# Swapping residues in an antibody Fv against RsfS

A tryptophan sits on a β-strand of the ribosomal silencing factor RsfS from Bacteroidota, in a site it shares with two helical phenylalanines and several charged side chains. The binder is an antibody Fv with heavy (HC) and light (LC) chains. Every structure and binding call here comes from prediction, not measurement.

Target: MVKTVKDPLVSKLTKALKSKKAQNILVLDMRETGQNVCDFFIICHGTSGVQAQGIAENSIRELRKEEGFKPIQVEGLANAEWILVDYGNVVAHIFREDMREFFRLEDLWADAKITTV

Starting Fv: VH: EVQLLESGGGLVQPGGSLRLSCAASGFDIRRYLMSWVRQAPGKGLEWVSSIIKSPLMTYYADSVKGRFTISRDNSKNTLYLQMNSLRAEDTAVYYCARFGVGASGSPENQPVWGQGTTVTVSS VL: QAVLTQPASLSASPGASASLTCTLRSGISVGNRSIYWYQQKPGSPPQYLLRYKSDSDKQQGSGVPSRFSGSKDASANAGILLISGLQSEDEADYYCMIYRFIGGVFGGGTKLTVL

Co-folded model of the target and the binder:
């Protein structure tokens, strides 16, 4: 059964990512996969490390200021190959484009319900 | 040259503990899905545990959850498997493996296996 | 029910072809996922052969002869490893694998005998 994504944090986070031109935003709904460490992954990329870093920093700033969401942790921001922003039930993955192709993270979670944003 | 070298196997009694090490050379373990795969004598391959990116992104087989812990030391480019509360059914050759999911045709993205280290759990 | 099912054994003559199947459990589709194949000879670690997702998204392992190829049979919900022009050194155990999350699942393996 395919479900429309209706999580407020997912919606706000994807909007913030999109406002900074994040590319190919995918939402992976893992709630029915049976092995969830979280409810959702969001996967996207920037065309460069600088852009990926800017996308991540902007999304963190907007969600904190406008919505009061604070990440539990942020990894990989400095080298900007694969930036992980962990909000608990939602984890955002912002890649540099070549590293997204290298990791193919969404292929590891082929059981998830995937929605293009 | 890409290589994986396992160590730390041996004979241990049920209920005991053992720590496996996997020294990686020729590549950065931070960039790959690193895993432990085991094979009991005369049996097939079983995926035991894996880690990618951070400890938040780990996998454990149901048979080892709560007893085994995968970790890595990035400064030593080394993968570990801490095995506690060992049982006879944990007896196997334990392979360290690098798995790439990535772009087709790239040699850096192809799976690489170590030679294995043997763990025997018997009374 | 096992996630991946492989026949336990298969025999074929030198020079012939062998078609090794890897059937996914009902509820897990072969369609939009990569199937990985490994060869293992006695006393040795497994060796990567190839990955197949589609004709436009596949990978041959380094040094793996082109007579090894992957495909899918969607109606059977199966991945297929085809070995053409069988040689005596192709006698080995063959495992399929898929990712489920950041872990993998192996099939039970097929012992290929070349007579």
């Amino acid at each position: 059964m395919v479900k429309t994504v209706k999580d407020p944090l997912v919606s706000k986070l994807t909007k913030a990512l999109k406002s900074k031109k994040a590319q190919n935003i995918l939402v992976l709904d893992m709630r029915e996969t049976g092995q969830n460490v979280c409810d959702f992954f969001i996967i996207c990329h920037g065309t460069s490390g600088v852009q990926a870093q800017g996308i991540a920093e902007n999304s963190i700033r907007e969600l904190r200021k406008e919505e009061g969401f604070k990440p539990i942790q942020v990894e990989g921001l400095a080298n900007a190959e694969w930036i992980l922003v962990d909000y608990g039930n939602v984890v955002a993955h912002i890649f540099r484009e070549d590293m997204r192709e290298f990791f193919r993270l969404e292929d590891l979670w082929a059981d998830a319900k995937i929605t293009t944003v | 040259e890409v290589q994986l070298l396992e160590s730390g196997g041996g004979l241990v009694q049920p209920g005991g503990s053992l720590r496996l090490s996997c020294a990686a050379s020729g590549f950065d373990i931070r960039r790959y899905l690193m895993s432990w795969v085991r094979q009991a004598p005369g049996k097939g391959l079983e995926w035991v545990s894996s880690i990618i990116k951070s400890p938040l992104m780990t996998y454990y087989a149901d048979s080892v959850k709560g007893r085994f812990t995968i970790s890595r030391d990035n400064s030593k480019n080394t993968l570990y498997l801490q095995m506690n509360s060992l049982r006879a059914e944990d007896t196997a050759v334990y392979y360290c493996a690098r798995f790439g999911v990535g772009a087709s045709g790239s040699p850096e993205n192809q799976p690489v296996w170590g030679q294995g280290t043997t763990v025997t759990v018997s009374s | 029910q096992a996630v991946l099912t492989q026949p336990a054994s298969l025999s074929a003559s030198p020079g012939a072809s062998a078609s090794l199947t890897c059937t996914l459990r009902s509820g897990i589709s072969v369609g939009n996922r990569s199937i990985y194949w490994y060869q293992q000879k006695p006393g040795s670690p497994p060796q990567y052969l190839l990955r197949y997702k589609s004709d436009s998204d596949k990978q041959q392992g380094s040094g793996v002869p082109s007579r090894f190829s992957g495909s899918k049979d969607a109606s059977a919900n199966a991945g297929i490893l085809l070995i053409s022009g069988l040689q005596s050194e192709d006698e080995a155990d063959y495992y399929c694998m898929i990712y489920r999350f950041i872990g993998g699942v192996f099939g039970g393996g097929t012992k290929l005998t070349v007579l």

Numbering is sequential along each chain, and residues without HC or LC belong to the target. At the start, HC Ile52, HC Lys53 and HC Met57 surround that tryptophan, Trp82.

## Round 1: HC Tyr59 to Asn, HC Val101 to Glu

These swaps leave predicted binding on par with the running best, the starting Fv, and are not kept. HC Val101 lies against Arg104 and Leu108, its backbone hydrogen-bonding to Arg104, whereas glutamate only grazes Phe102 and Arg104. A new hydrogen bond from HC Ser54 to Glu75 may compensate. Neither residue at HC 59 makes steady contact.

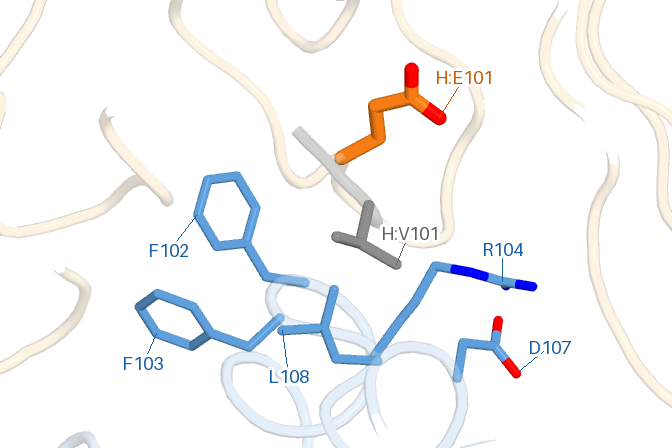
HC Val101 to Glu near Phe102, Arg104 and Leu108, with the old side chain gray, the new one orange and target residues blue. Each close-up shows one of several predicted models, with close polar atoms joined by dashes; the text counts only contacts that most of the models share.

## Round 2: HC Arg31 to Tyr, LC Arg51 to Tyr

The modelled grip of this double-tyrosine variant neither tightens nor loosens. HC 31 trades its Glu81 salt bridge for a hydrogen bond and adds packing against Phe103. LC Tyr51 removes a positive charge near Arg104 but hardly reaches that residue. The running best stands.

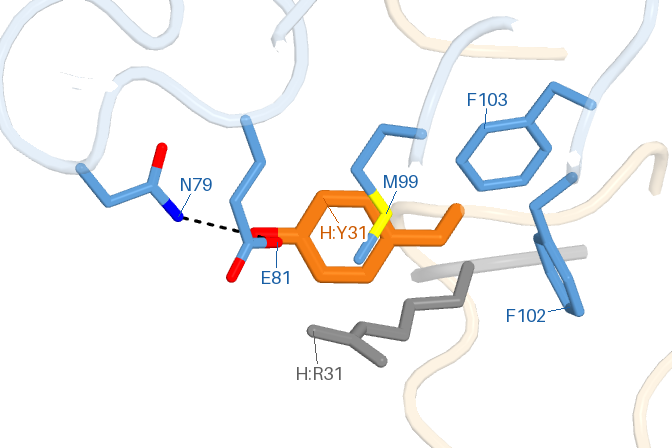
HC Arg31 to Tyr near Glu81, Phe102 and Phe103.

## Round 3: HC Gly102 to Tyr, LC Arg100 to Gly

The computed binding call for this pair is a loss, and it is dropped. HC Gly102 makes a main-chain hydrogen bond with Phe102, and LC Arg100 a salt bridge with Asp111. The variant cannot be placed reliably, so crowding by tyrosine and the missing charge are only possible causes.

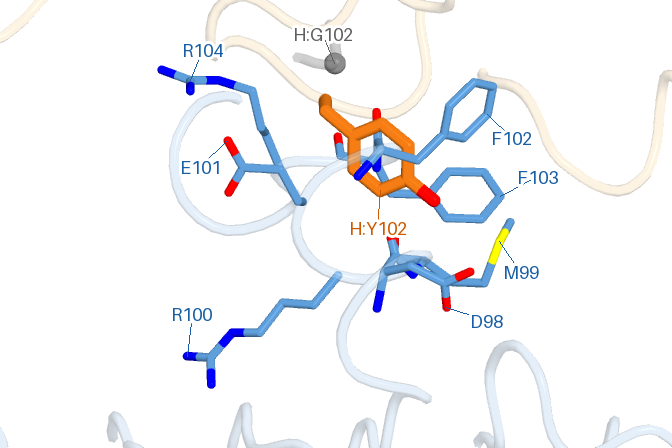
HC Gly102 to Tyr, laid onto the earlier design's pose, near Glu101, Phe102 and Arg104.

## Round 4: HC Ile52 to Pro, LC Arg100 to Lys

With HC Pro52 and LC Lys100, predicted binding worsens sharply, and neither is kept. The original residues contact Trp82 and Asp111, respectively, but the variant's pose is too uncertain to read. Proline may distort the loop facing Trp82, though lysine could also contribute despite preserving the charge.

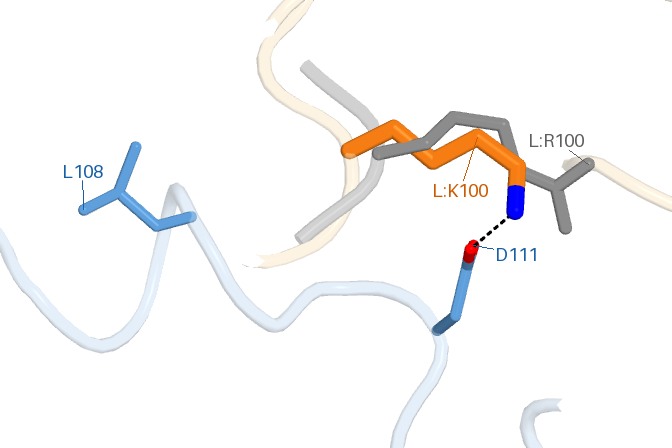
LC Arg100 to Lys near Leu108 and Asp111.

## Round 5: HC Val101 to Leu, HC Ala103 to Thr

For binding RsfS, these swaps are expected to roughly match the running best, which stays. HC Leu101 keeps the Leu108 contact and reaches Phe103 but gives up Arg104, perhaps an even trade. HC Thr103, like the alanine, only brushes the target.

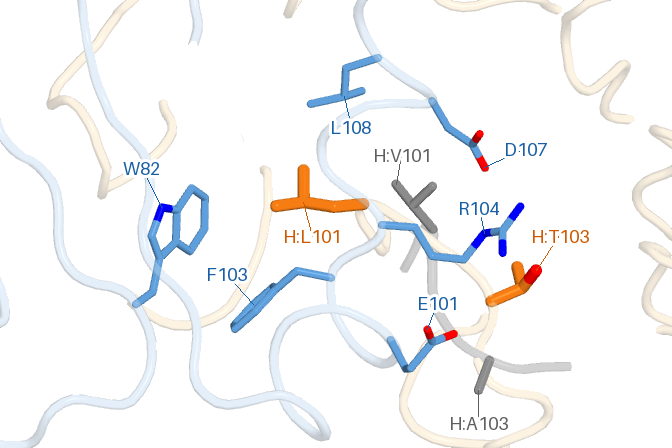
HC Val101 to Leu and HC Ala103 to Thr near Phe103, Arg104 and Leu108.

## Round 6: HC Arg31 to Leu, LC Phe101 to Asn

This variant's predicted grip tightens, and both swaps carry forward. HC Leu31 replaces the Glu81 salt bridge with nonpolar contact to Phe103. LC Asn101 hydrogen-bonds to the backbone of Thr33, where phenylalanine only packs, and retains the Gln35, Leu108 and Trp109 contacts. HC Val101 also gains contact with Asp107. Neither swap can be credited alone.

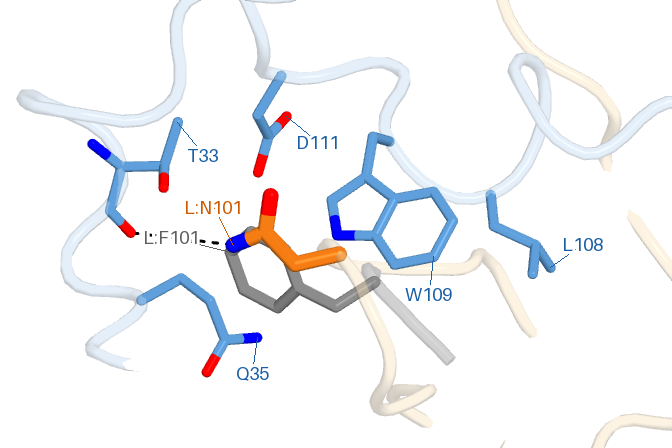
LC Phe101 to Asn near Thr33, Gln35 and Trp109.

## Round 7: LC Lys53 to Tyr, LC Asn101 to Leu

The modelled call for these two swaps is a loss, so both are discarded. LC Lys53 forms a salt bridge with Asp107, despite sitting near positive Arg104, while tyrosine finds no lasting partner. LC Leu101 still touches Gln35 and Trp109 but loses the Thr33 hydrogen bond. Either missing polar contact could matter.

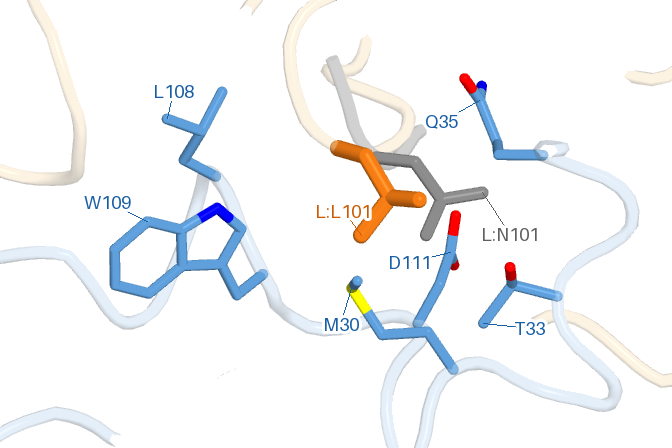
LC Asn101 to Leu near Thr33, Gln35 and Trp109.

## Round 8: HC Leu33 to Tyr, HC Asn109 to Arg

With HC Tyr33 and HC Arg109, computed binding improves, giving a new running best. Where leucine merely skims Leu108, the longer tyrosine packs against it and Phe103, and hydrogen-bonds to the Phe103 backbone. HC 109 stays against Phe102 while its hydrogen bond moves from that residue's backbone to Glu101's. Fuller coverage of this hydrophobic patch plausibly helps.

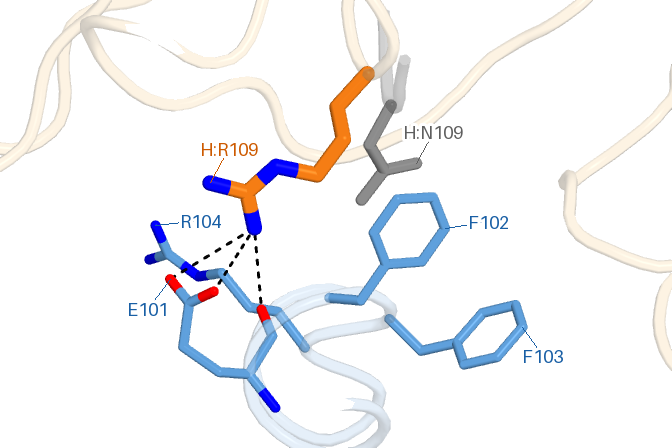
HC Asn109 to Arg near Glu101 and Phe102.

## Round 9: HC Val101 to Thr, HC Arg109 to Asn

These swaps are predicted to make the binder inferior to the running best, and are set aside. HC Thr101 keeps valine's contact with Arg104 but not with Asp107. HC Asn109 returns its hydrogen bond from the Glu101 backbone to Phe102's. Since HC 101 tolerates other swaps in earlier rounds, the reversion is the likelier cause.

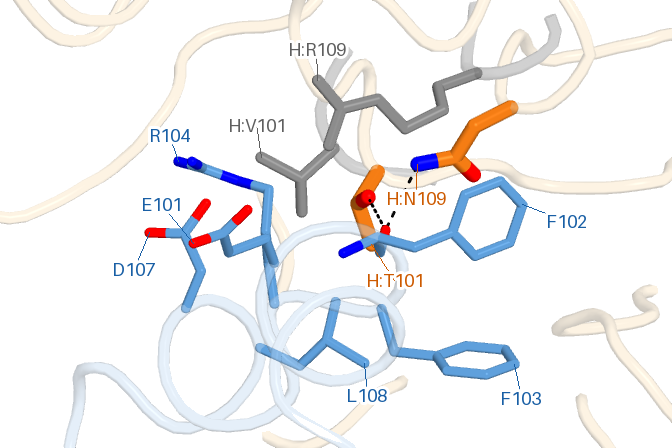
HC Val101 to Thr and HC Arg109 to Asn near Glu101, Phe102, Arg104 and Asp107.

## Round 10: LC Lys53 to Leu, LC Asn101 to Arg

The computed grip of this variant loosens greatly, and the running best holds. LC Arg101 hydrogen-bonds to the Thr33 backbone instead of Gln35, asparagine's current partner, and preserves the Leu108 and Trp109 contacts. LC Leu53 loses the Asp107 salt bridge. That echoes round 7 and suggests the lysine matters, although both rounds also replace LC Asn101.

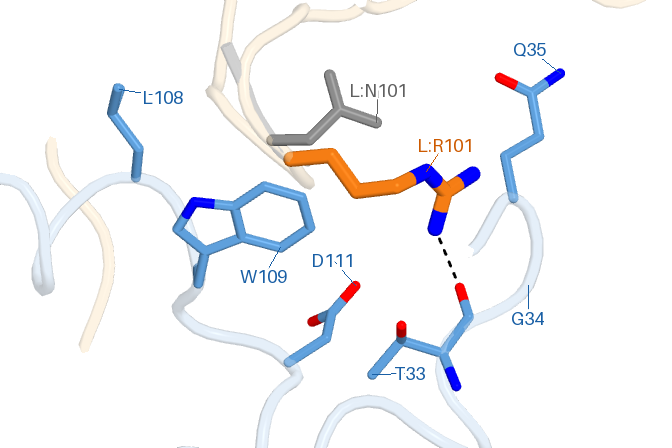
LC Asn101 to Arg near Thr33, Gln35 and Leu108.

## Round 11: HC Leu31 to Arg, HC Arg109 to Asn

The predicted call for this double reversion is a loss, and it is not adopted. HC Arg31 recovers the Glu81 salt bridge, but both it and HC Ile52 lose contact with Phe103. HC Asn109 again bonds to the backbone of Phe102 rather than Glu101. The restored charge pair apparently cannot offset these changes.

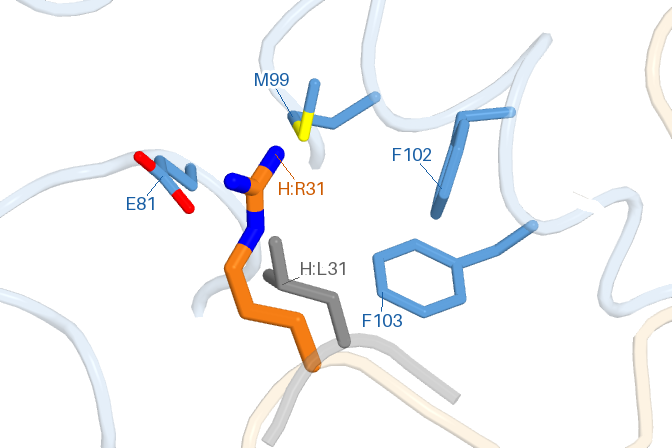
HC Leu31 to Arg near Glu81 and Phe103.

## Round 12: LC Ser34 to Ile, LC Ile102 to Gly

With LC Ile34 and LC Gly102, modelled binding improves, and both join the running best. LC 34 exchanges a hydrogen bond to Asp107 for packing. LC 102 exchanges packing against Leu108 for a main-chain hydrogen bond, perhaps because glycine lets the loop approach more closely. HC Met57 gains Leu105, while HC Tyr33 lets go of Phe103.

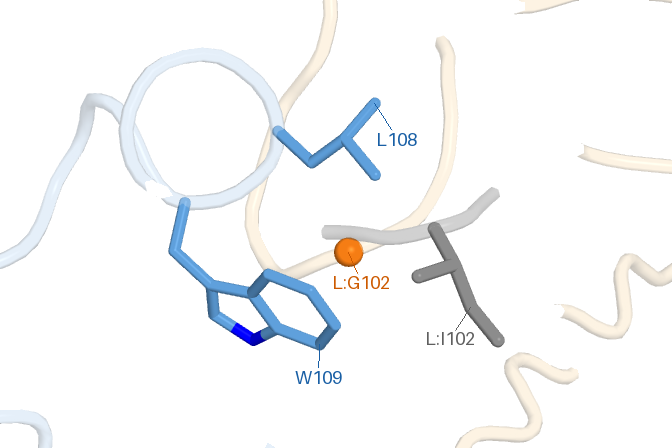
LC Ile102 to Gly near Leu108 and Trp109.

## Round 13: HC Tyr32 to Ile, LC Asn32 to Tyr

This pair is expected to bind less well than the running best and is left behind. HC Ile32 still meets Phe102, and LC Tyr32 rests on Ala110, whereas asparagine scarcely reaches Asp107. These contacts do not clearly explain the decline, though Phe102 loses both an aromatic neighbour and its contact with HC Leu31.

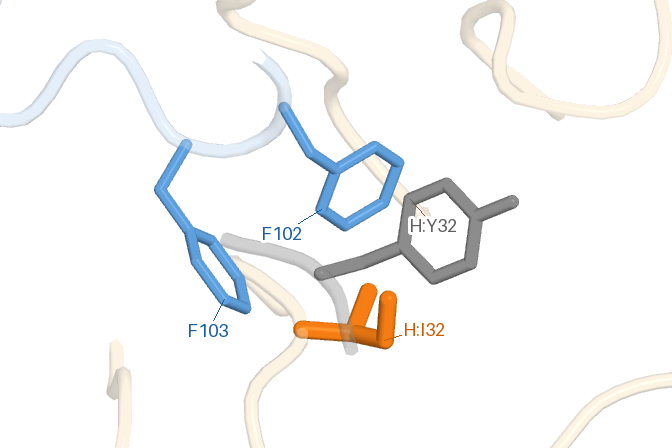
HC Tyr32 to Ile near Phe102 and Phe103.

## Round 14: HC Leu56 to Lys, LC Arg33 to Phe

This variant's predicted grip loosens, so neither swap stays. HC 56 leaves Gln73 for packing against Val37, a salt bridge with Asp86 and a hydrogen bond to the Gly88 backbone. LC Phe33 touches Ala110 and Asp111 but lacks arginine's salt bridge to the latter. That loss, with the broken bond from HC Ser54 to Glu75, may outweigh the new contacts.

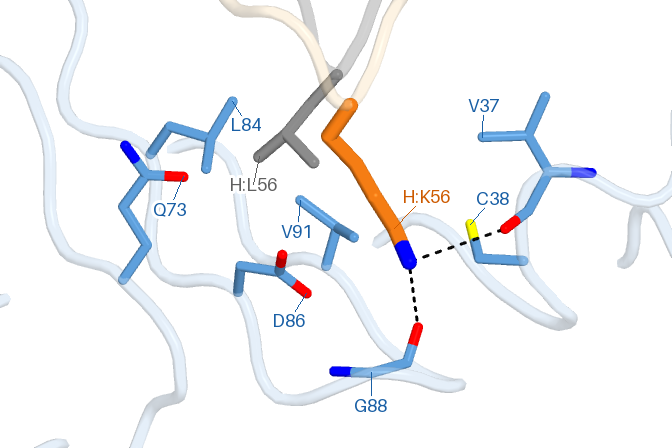
HC Leu56 to Lys near Val37, Gln73, Asp86 and Gly88.

## Round 15: HC Ala103 to Lys, HC Arg109 to Tyr

The computed call for these swaps is a gain, and both are kept. Where alanine hardly reaches the target, HC Lys103 lies along Glu101 and forms a salt bridge with it. HC Tyr109 maintains the Phe102 contact, now with an aromatic ring. Charge pairing, ring packing or both may be responsible.

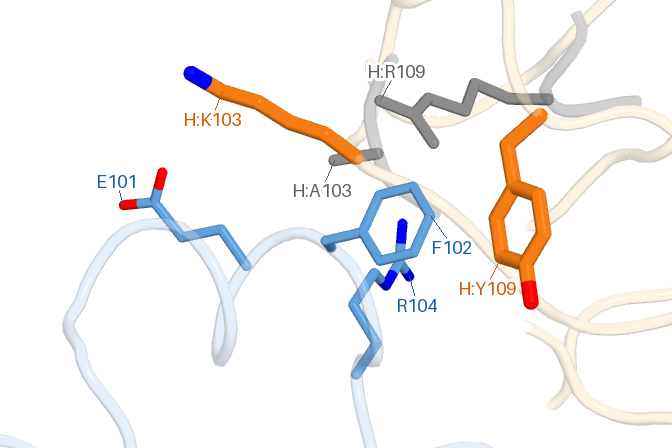
HC Ala103 to Lys and HC Arg109 to Tyr near Glu101, Phe102 and Arg104.

## The resulting Fv

The round 15 design is the overall best, with a confidently modelled interface and far better predicted binding than the start. It carries HC Leu31, HC Tyr33, HC Lys103, HC Tyr109, LC Ile34, LC Asn101 and LC Gly102.

Final Fv: VH: EVQLLESGGGLVQPGGSLRLSCAASGFDIRLYYMSWVRQAPGKGLEWVSSIIKSPLMTYYADSVKGRFTISRDNSKNTLYLQMNSLRAEDTAVYYCARFGVGKSGSPEYQPVWGQGTTVTVSS VL: QAVLTQPASLSASPGASASLTCTLRSGISVGNRIIYWYQQKPGSPPQYLLRYKSDSDKQQGSGVPSRFSGSKDASANAGILLISGLQSEDEADYYCMIYRNGGGVFGGGTKLTVL

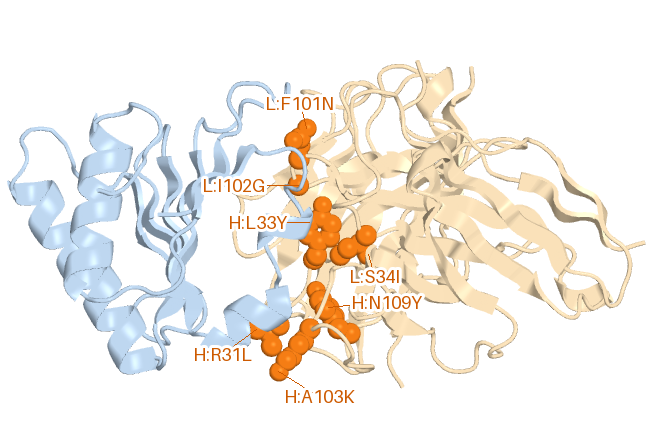
The whole final complex, with the target pale blue, the binder pale orange and side chains that differ from the start as orange spheres.

## What RsfS wants from a binder

The predictions favor a hydrophobic core, with HC Ile52 and HC Met57 on Trp82, aromatic HC Tyr32 and HC Tyr109 on Phe102, and HC Tyr33, HC Val101 and LC Tyr99 on Leu108. Glycines at HC 102 and LC 102 suit main-chain bonds to Phe102 and Leu108, respectively.

Around that core, they favor positive side chains facing target acids: HC Lys103 at Glu101, LC Lys53 at Asp107, and LC Arg33 and LC Arg100 at Asp111. Small, polar LC Asn101 suits Thr33 and Gln35.

Because every swap comes paired, individual preferences remain inferences. The predictions argue against removing those LC charges, placing bulk at HC 102 or proline at HC 52, losing the ring at HC 32, or returning HC 109 to asparagine.